Engineer: The target is a protein-tyrosine phosphatase family protein from Streptosporangiales. The site spans its N-terminus, the R21 to R24 and N70 to G72 loops, the S104 to H108 stretch, and helical D146 and R147.

Target sequence: MGSPSPPSSITAGNGTLSTYRRPRLKALPGLRDSGVTHVVTLLSQQEGARQLGSAVKAAGLEWTWIPLPNAGPPSPEHDHHLGASLMQLAGILRDGGHILLHCSAGIHRTGMFTYALLRFTGMTAADATSSLQQVSADFLANVGDDRLTWANRLYATWRG

Starting 78-residue minibinder: QRPPNKTEKDDLYDFLLEQLLQIFEDNVEGFDTNSPKFKKARKEFDDLFKALYDAGKSLEEIEKKMFIFLEKVKKKLQ

Backbone model:
Amino acid sequence: MGSPSPPSSITAGNGTLSTYRRPRLKALPGLRDSGVTHVVTLLSQQEGARQLGSAVKAAGLEWTWIPLPNAGPPSPEHDHHLGASLMQLAGILRDGGHILLHCSAGIHRTGMFTYALLRFTGMTAADATSSLQQVSADFLANVGDDRLTWANRLYATWRG
Amino acid sequence: QRPPNKTEKDDLYDFLLEQLLQIFEDNVEGFDTNSPKFKKARKEFDDLFKALYDAGKSLEEIEKKMFIFLEKVKKKLQ
Repeated sequence: MGSPSPPSSITAGNGTLSTYRRPRLKALPGLRDSGVTHVVTLLSQQEGARQLGSAVKAAGLEWTWIPLPNAGPPSPEHDHHLGASLMQLAGILRDGGHILLHCSAGIHRTGMFTYALLRFTGMTAADATSSLQQVSADFLANVGDDRLTWANRLYATWRG
Repeated sequence: QRPPNKTEKDDLYDFLLEQLLQIFEDNVEGFDTNSPKFKKARKEFDDLFKALYDAGKSLEEIEKKMFIFLEKVKKKLQ
């Protein structure tokens, strides 16, 4: 399988961050062969996340499930969980890991979470914006101020 | 009439965009999102979605019209 556009990758921390739309199950062994160490799934259970997660683990990849049930900024009740998850992922990148972050083909959830993660690696808002565009111009063009504000606020709260 | 909720609109947009990408991946050898053919279809997709949304159409009507558009794109590529 292949996306006609291969997954975009950037250096983040000491590791690699790639994004992709929902991977086909037959493509999972190729991800490990390409150097992916961790797959992060933003899909809800209704979108089939657990079935995908089982296949990811069977292919020998680490799987983290962070369901984002819709395209909007998460409600504040999720701040603690999402902040902790983002810090964990930033640590994986700091340790040299290669994270493949994916949702469906959706650009809103993936773009928002990608930007948030880049902030959590310590990038300034300007650098995170530039890196998001390097990942996907579609992500930057569509993420919207509401999602950027959410991510910036969450990071500001966590950094103290 | 209330306009569609922004989150619901963005969810629908993402779902429909996946269909457009899948149509090209299935029907165009060496599909590249930077190709002129895809860029043209993507612009038409975006323009139509925005026009329907700005006109206050329900999400159900937007979805129905956008699938008609997607089917036309698919037939042109086949």

Analyst: The binder meets that site mainly with its first helix. All the structures and binding outcomes here are computed, not measured.

Engineer: Does the D14Y, F31H variant hold onto the target as well as the starting design?

Analyst: No, it is predicted to hold far less well. D14, on the first helix, hydrogen-bonds to target H108 and the I107 backbone, while loop residue F31 only grazes target P4 and S5. The variant finds no reliable pose, perhaps because tyrosine is too bulky for the aspartate's niche.

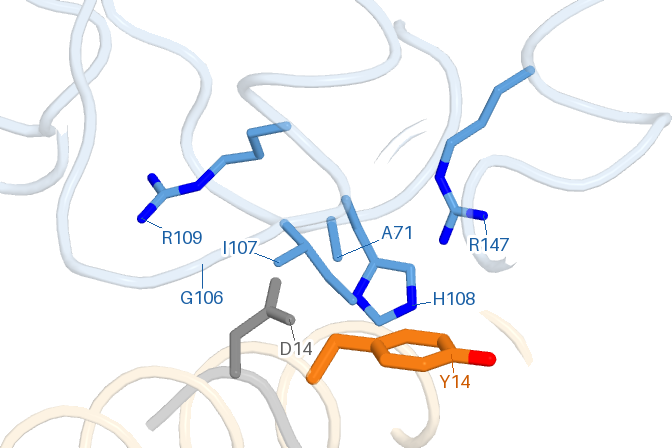
D14Y overlaid on the earlier pose near target I107 and H108, with the old side chain gray, the new orange and target residues blue. The close-ups each come from a single predicted structure, whose polar contacts are dashed; some don't hold up in repeat predictions, and the text doesn't count them.

Engineer: Say whether E25I with D32Q raises binding.

Analyst: It doesn't; predicted binding is about flat, so the incumbent stays. E25, on the first helix, trades its salt bridge with target R21 for a faint touch on R24, and loop position 32 loses its slight contact with target P4 and S5. Neither acid seems essential here.

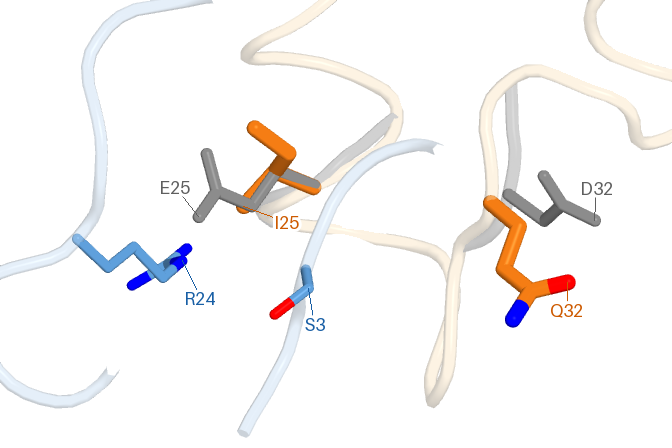
E25I and D32Q near target S3 and R24, with the old binder overlaid on the new pose.

Engineer: Is the D11F, L17N variant going to bind worse?

Analyst: Yes, far worse in the prediction, with no dependable placement. On the first helix, D11 rests against target N70 and hydrogen-bonds to the A71 backbone, which phenylalanine's side chain cannot do. L17 only brushes target A105 and I107, though asparagine could also weaken the helix.

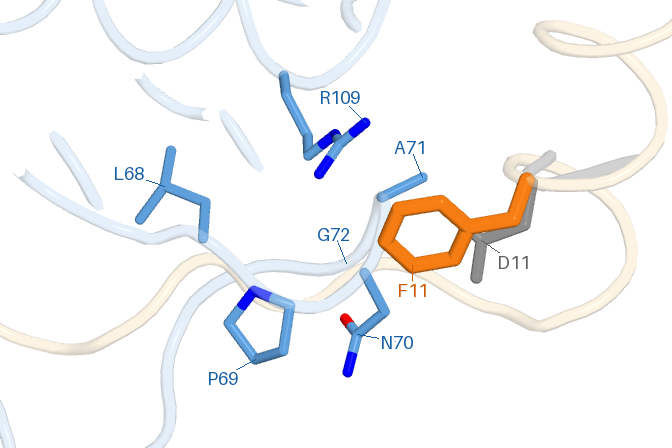
D11F overlaid on the earlier pose near target N70 and A71.

Engineer: Is D11V with E25W worth synthesizing for tighter binding?

Analyst: No, it is expected to bind far worse, and its docking is uncertain. Valine cannot keep the hydrogen bond to target A71, nor tryptophan the salt bridge to R21. Since E25I was tolerated, I suspect position 11, though tryptophan's bulk may contribute.

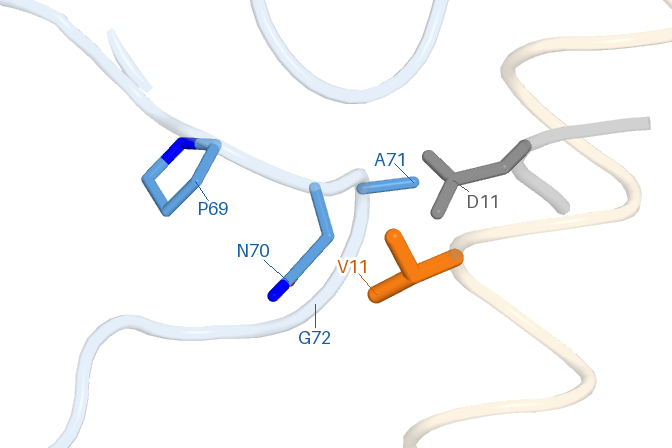
D11V overlaid on the earlier pose near target N70, A71 and G72.

Engineer: How should D10F with E25M rank against the incumbent?

Analyst: Far below it in predicted binding, with no trustworthy pose. D10, on the first helix, lies against target H108 and pairs with R147. Both replacements remove a salt bridge, but the earlier tolerance at position 25 points toward D10 as the costlier loss.

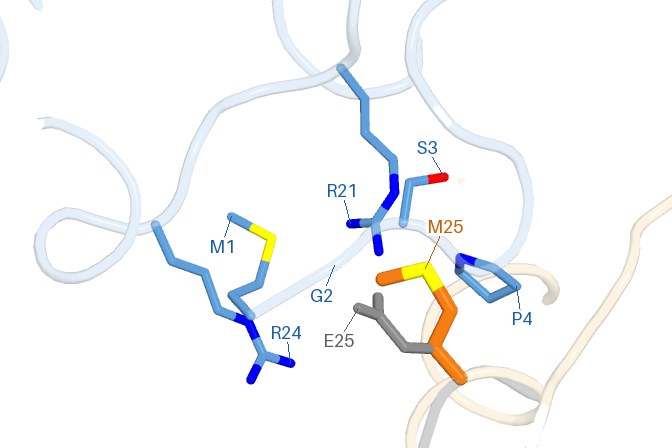
E25M overlaid on the earlier pose near target R21 and R24.

Engineer: Is T7I with D14T an upgrade?

Analyst: No, a large predicted downgrade, without a settled pose. T7, early in the first helix, sits against target N70 and G72, and isoleucine removes its hydroxyl. Threonine at 14 is small but uncharged, so bulk may not be the only problem there.

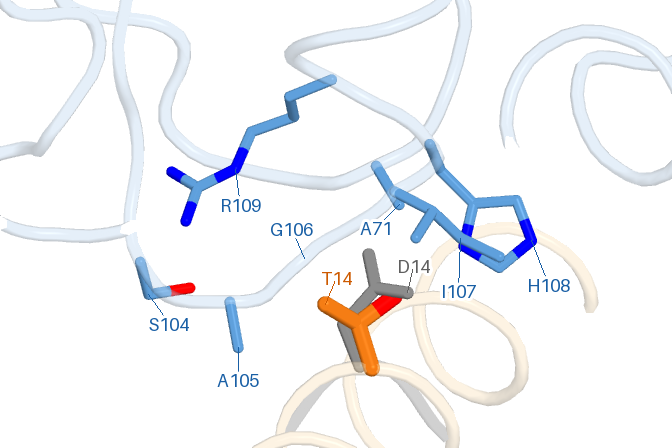
D14T overlaid on the earlier pose near target G106, I107 and H108.

Engineer: Does the D14W, F31Y variant hold on as well as the incumbent?

Analyst: No, its modelled hold is far weaker and its position unclear. Tyrosine adds just a hydroxyl at a marginal contact, whereas tryptophan puts a large ring where a carboxylate bonds to target I107 and H108. The latter is the likelier cause.

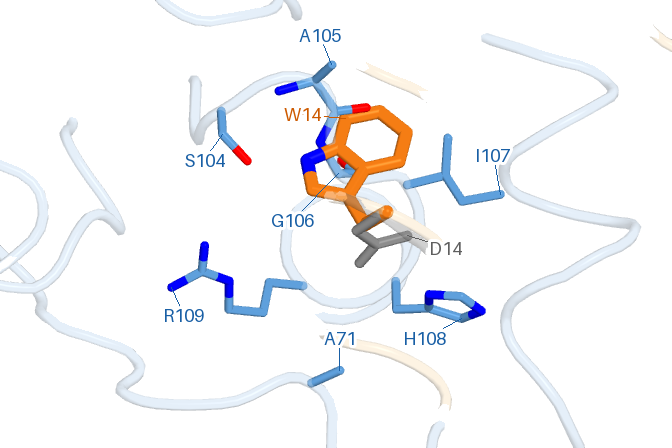
D14W overlaid on the earlier pose near target A105, I107 and H108.

Engineer: Say whether D14E with F31Y raises binding.

Analyst: It doesn't; it lowers predicted binding sharply, leaving no convincing pose. Glutamate keeps the charge but reaches one carbon farther, which may misalign the bonds to target I107 and H108. F31Y is present again, so its share remains unknown.

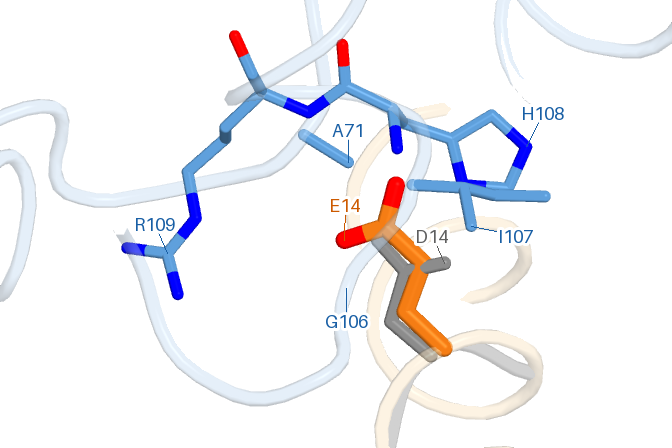
D14E overlaid on the earlier pose near target I107, H108 and R109.

Engineer: Will D14L with E25F bind worse?

Analyst: Yes, far worse by computation, and it cannot be placed reliably. Leucine branches like aspartate but offers target H108 no hydrogen bond, while phenylalanine gives up the pairing with R21. Shape alone appears insufficient at 14.

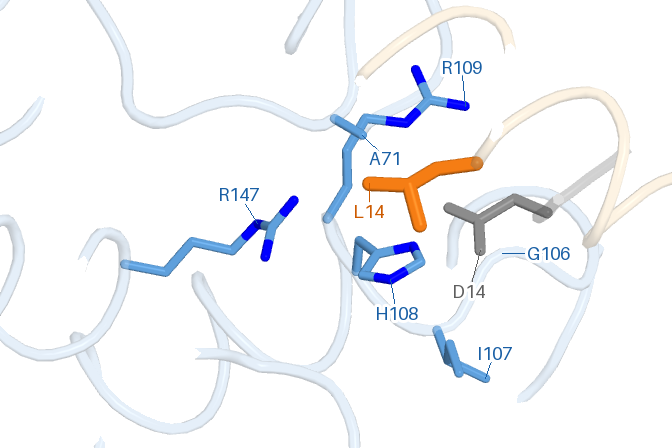
D14L overlaid on the earlier pose near target G106, I107 and H108.

Engineer: Is the E18I, T33E variant worth synthesizing?

Analyst: Yes, likely worth it: predicted binding is far better, and it becomes the incumbent. E18, midway along the first helix, paired with target R21 and hydrogen-bonded to the A105 backbone. I18 instead nestles against R21, S104 and A105. Loop position 33, previously without a stable contact, now forms a salt bridge to R21.

Binder L17 also gains contact with target A105, and Q22 with R24, while D11, Y13 and D14 each shed some packing. Plausibly this patch prefers nonpolar cover, with the charge partner supplied from elsewhere, but the two replacements cannot be credited separately.

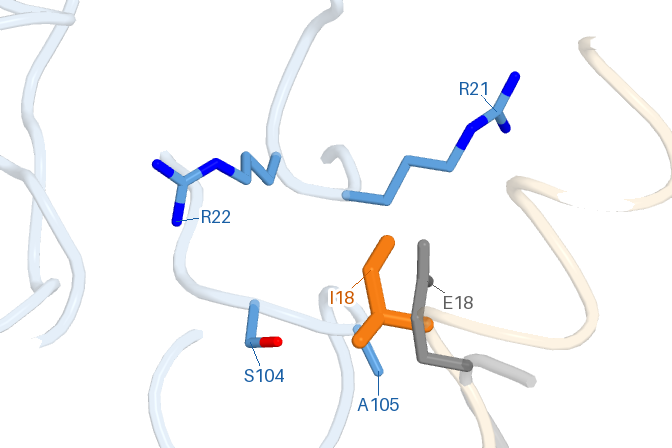
E18I beside target R21, S104 and A105.

Engineer: Where does D11I with Q22Y rank against that incumbent?

Analyst: Far below it, as modelled. I11 touches target A71 but loses the backbone hydrogen bond and the N70 contact. Y22, on the first helix, stays against target R24 and adds a hydrogen bond to the target's R22 backbone. That gain apparently cannot offset losing the aspartate.

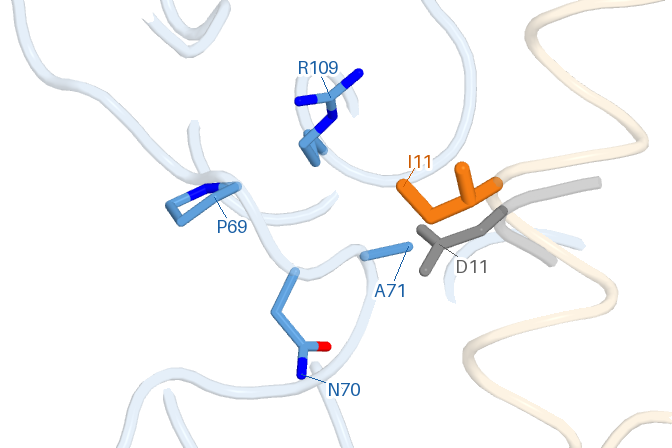
D11I beside target N70 and A71.

Engineer: Is L21I with E29D an upgrade?

Analyst: Yes, a predicted upgrade, and both replacements carry forward. Binder residue 21, on the first helix, still leans on target R21, and loop residue 29 on M1. E25 shifts its packing from target R21 to R24, and E33 loses its salt bridge to R21. These contacts do not readily explain the gain.

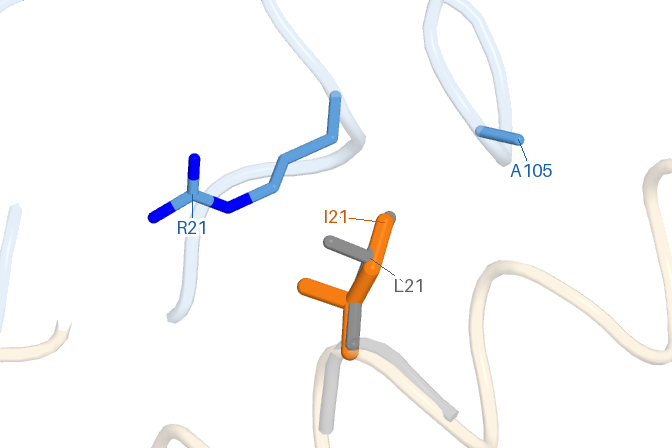
L21I beside target R21 and A105.

Engineer: Does the K6E, D10S variant hold on just as well?

Analyst: No, it is predicted to hold less well. K6, at the start of the first helix, pairs with target D146 but sits near the like-charged R147; E6 pairs with R147 instead. S10 hydrogen-bonds to target H108 and R147, replacing D10's salt bridge. Binder residues 29 to 31 also lose contacts with target M1, G2 and R21. One salt bridge replacing two may account for part of the drop.

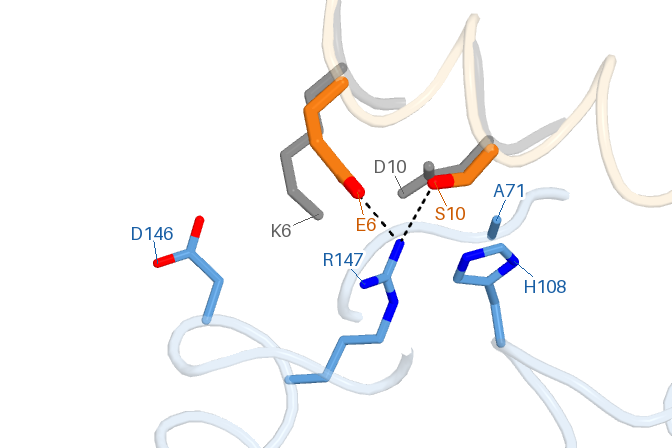
D10S and K6E beside target H108, D146 and R147.

Engineer: Say whether D11N with D14R raises binding.

Analyst: It doesn't; computed binding falls steeply, and no credible pose remains. Asparagine removes the charge beside target N70 and A71, while arginine brings a long, positive side chain to H108. A phosphatase region suited to anions would plausibly disfavor both.

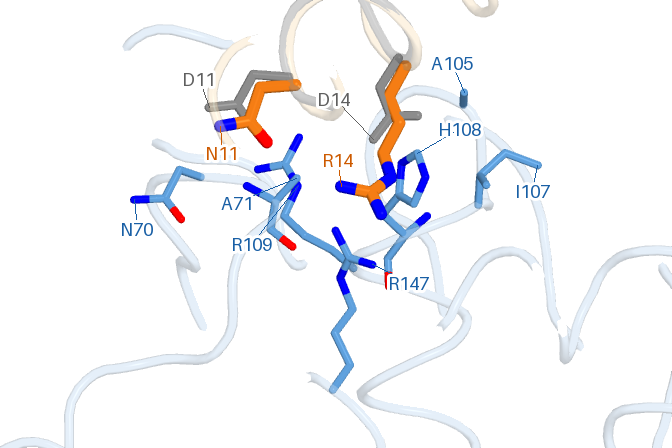
D14R and D11N overlaid on the earlier pose near target N70, A71 and H108.

Engineer: Is the D29V, E33P variant going to bind worse?

Analyst: Yes, it is predicted to be worse. V29 still touches target M1, and P33 keeps a slight contact with S5 but not R21. Binder G30 loses its backbone hydrogen bond to target G2, and E25 its packing on R24. New links from binder D32 to target S5 and R42 to D138 evidently do not compensate. The replacements may reshape the loop.

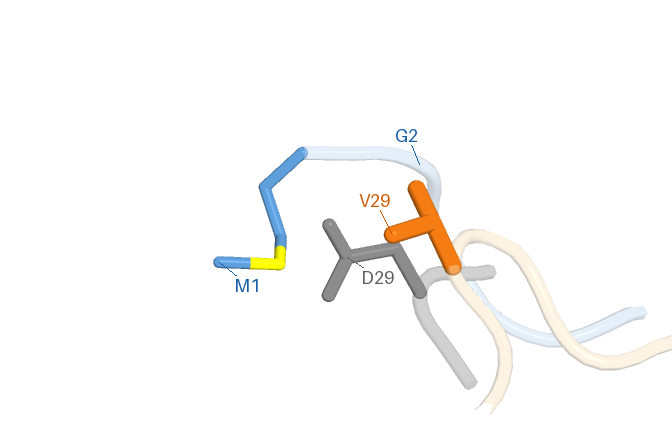
D29V beside target M1 and G2.

Engineer: Is D14N with I18D worth synthesizing?

Analyst: No, it is expected to bind far worse, with no secure pose. Asparagine keeps aspartate's size but not its charge beside target H108. D18 puts a charge where isoleucine covered target R21, S104 and A105. Either could be responsible.

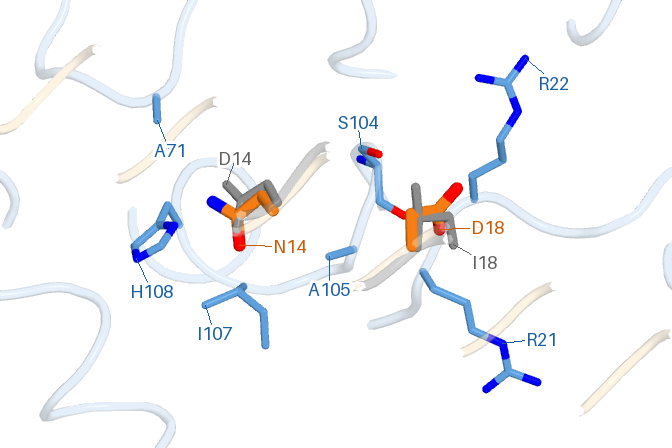
I18D and D14N overlaid on the earlier pose near target R21, A105 and H108.

Engineer: Which design comes out best overall?

Analyst: The one carrying E18I, L21I, E29D and T33E. Its modelled interface is confident, and its predicted binding is far better than the starting design's.

Final sequence: QRPPNKTEKDDLYDFLLIQLIQIFEDNVDGFDENSPKFKKARKEFDDLFKALYDAGKSLEEIEKKMFIFLEKVKKKLQ

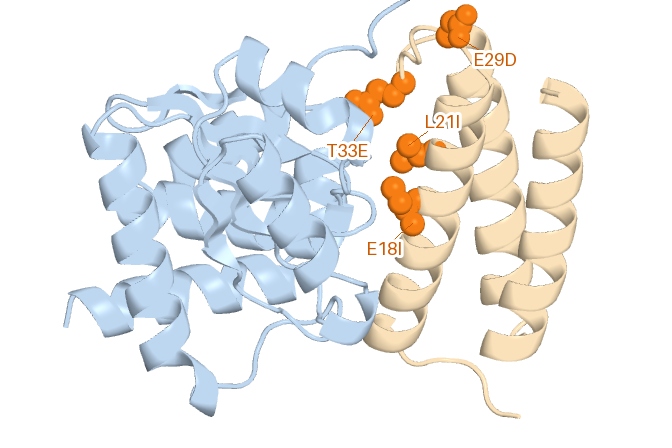
The final complex, with the target pale blue, the binder pale orange and the changed side chains as orange spheres.

Engineer: What does this target want from a binder?

Analyst: The predictions favor a helix with short acids at 10, 11 and 14: D10 for target R147, D11 for the A71 backbone and D14 for H108. Every variant replacing one of them fares worse, although each carries a second replacement. K6 adds a pairing with target D146.

Farther along, they favor nonpolar L17, I18 and I21 over target A105, S104 and R21, followed by acidic E25 and D26 near R24, though position 25 seems more forgiving. The best design's loop retains D29 and E33 and makes backbone hydrogen bonds from G30 and F31 to target G2 and S5.

They argue against bulky, nonpolar or even conservative substitutes for the three aspartates and, more tentatively, against an acid at 18 or combining valine at 29 with proline at 33.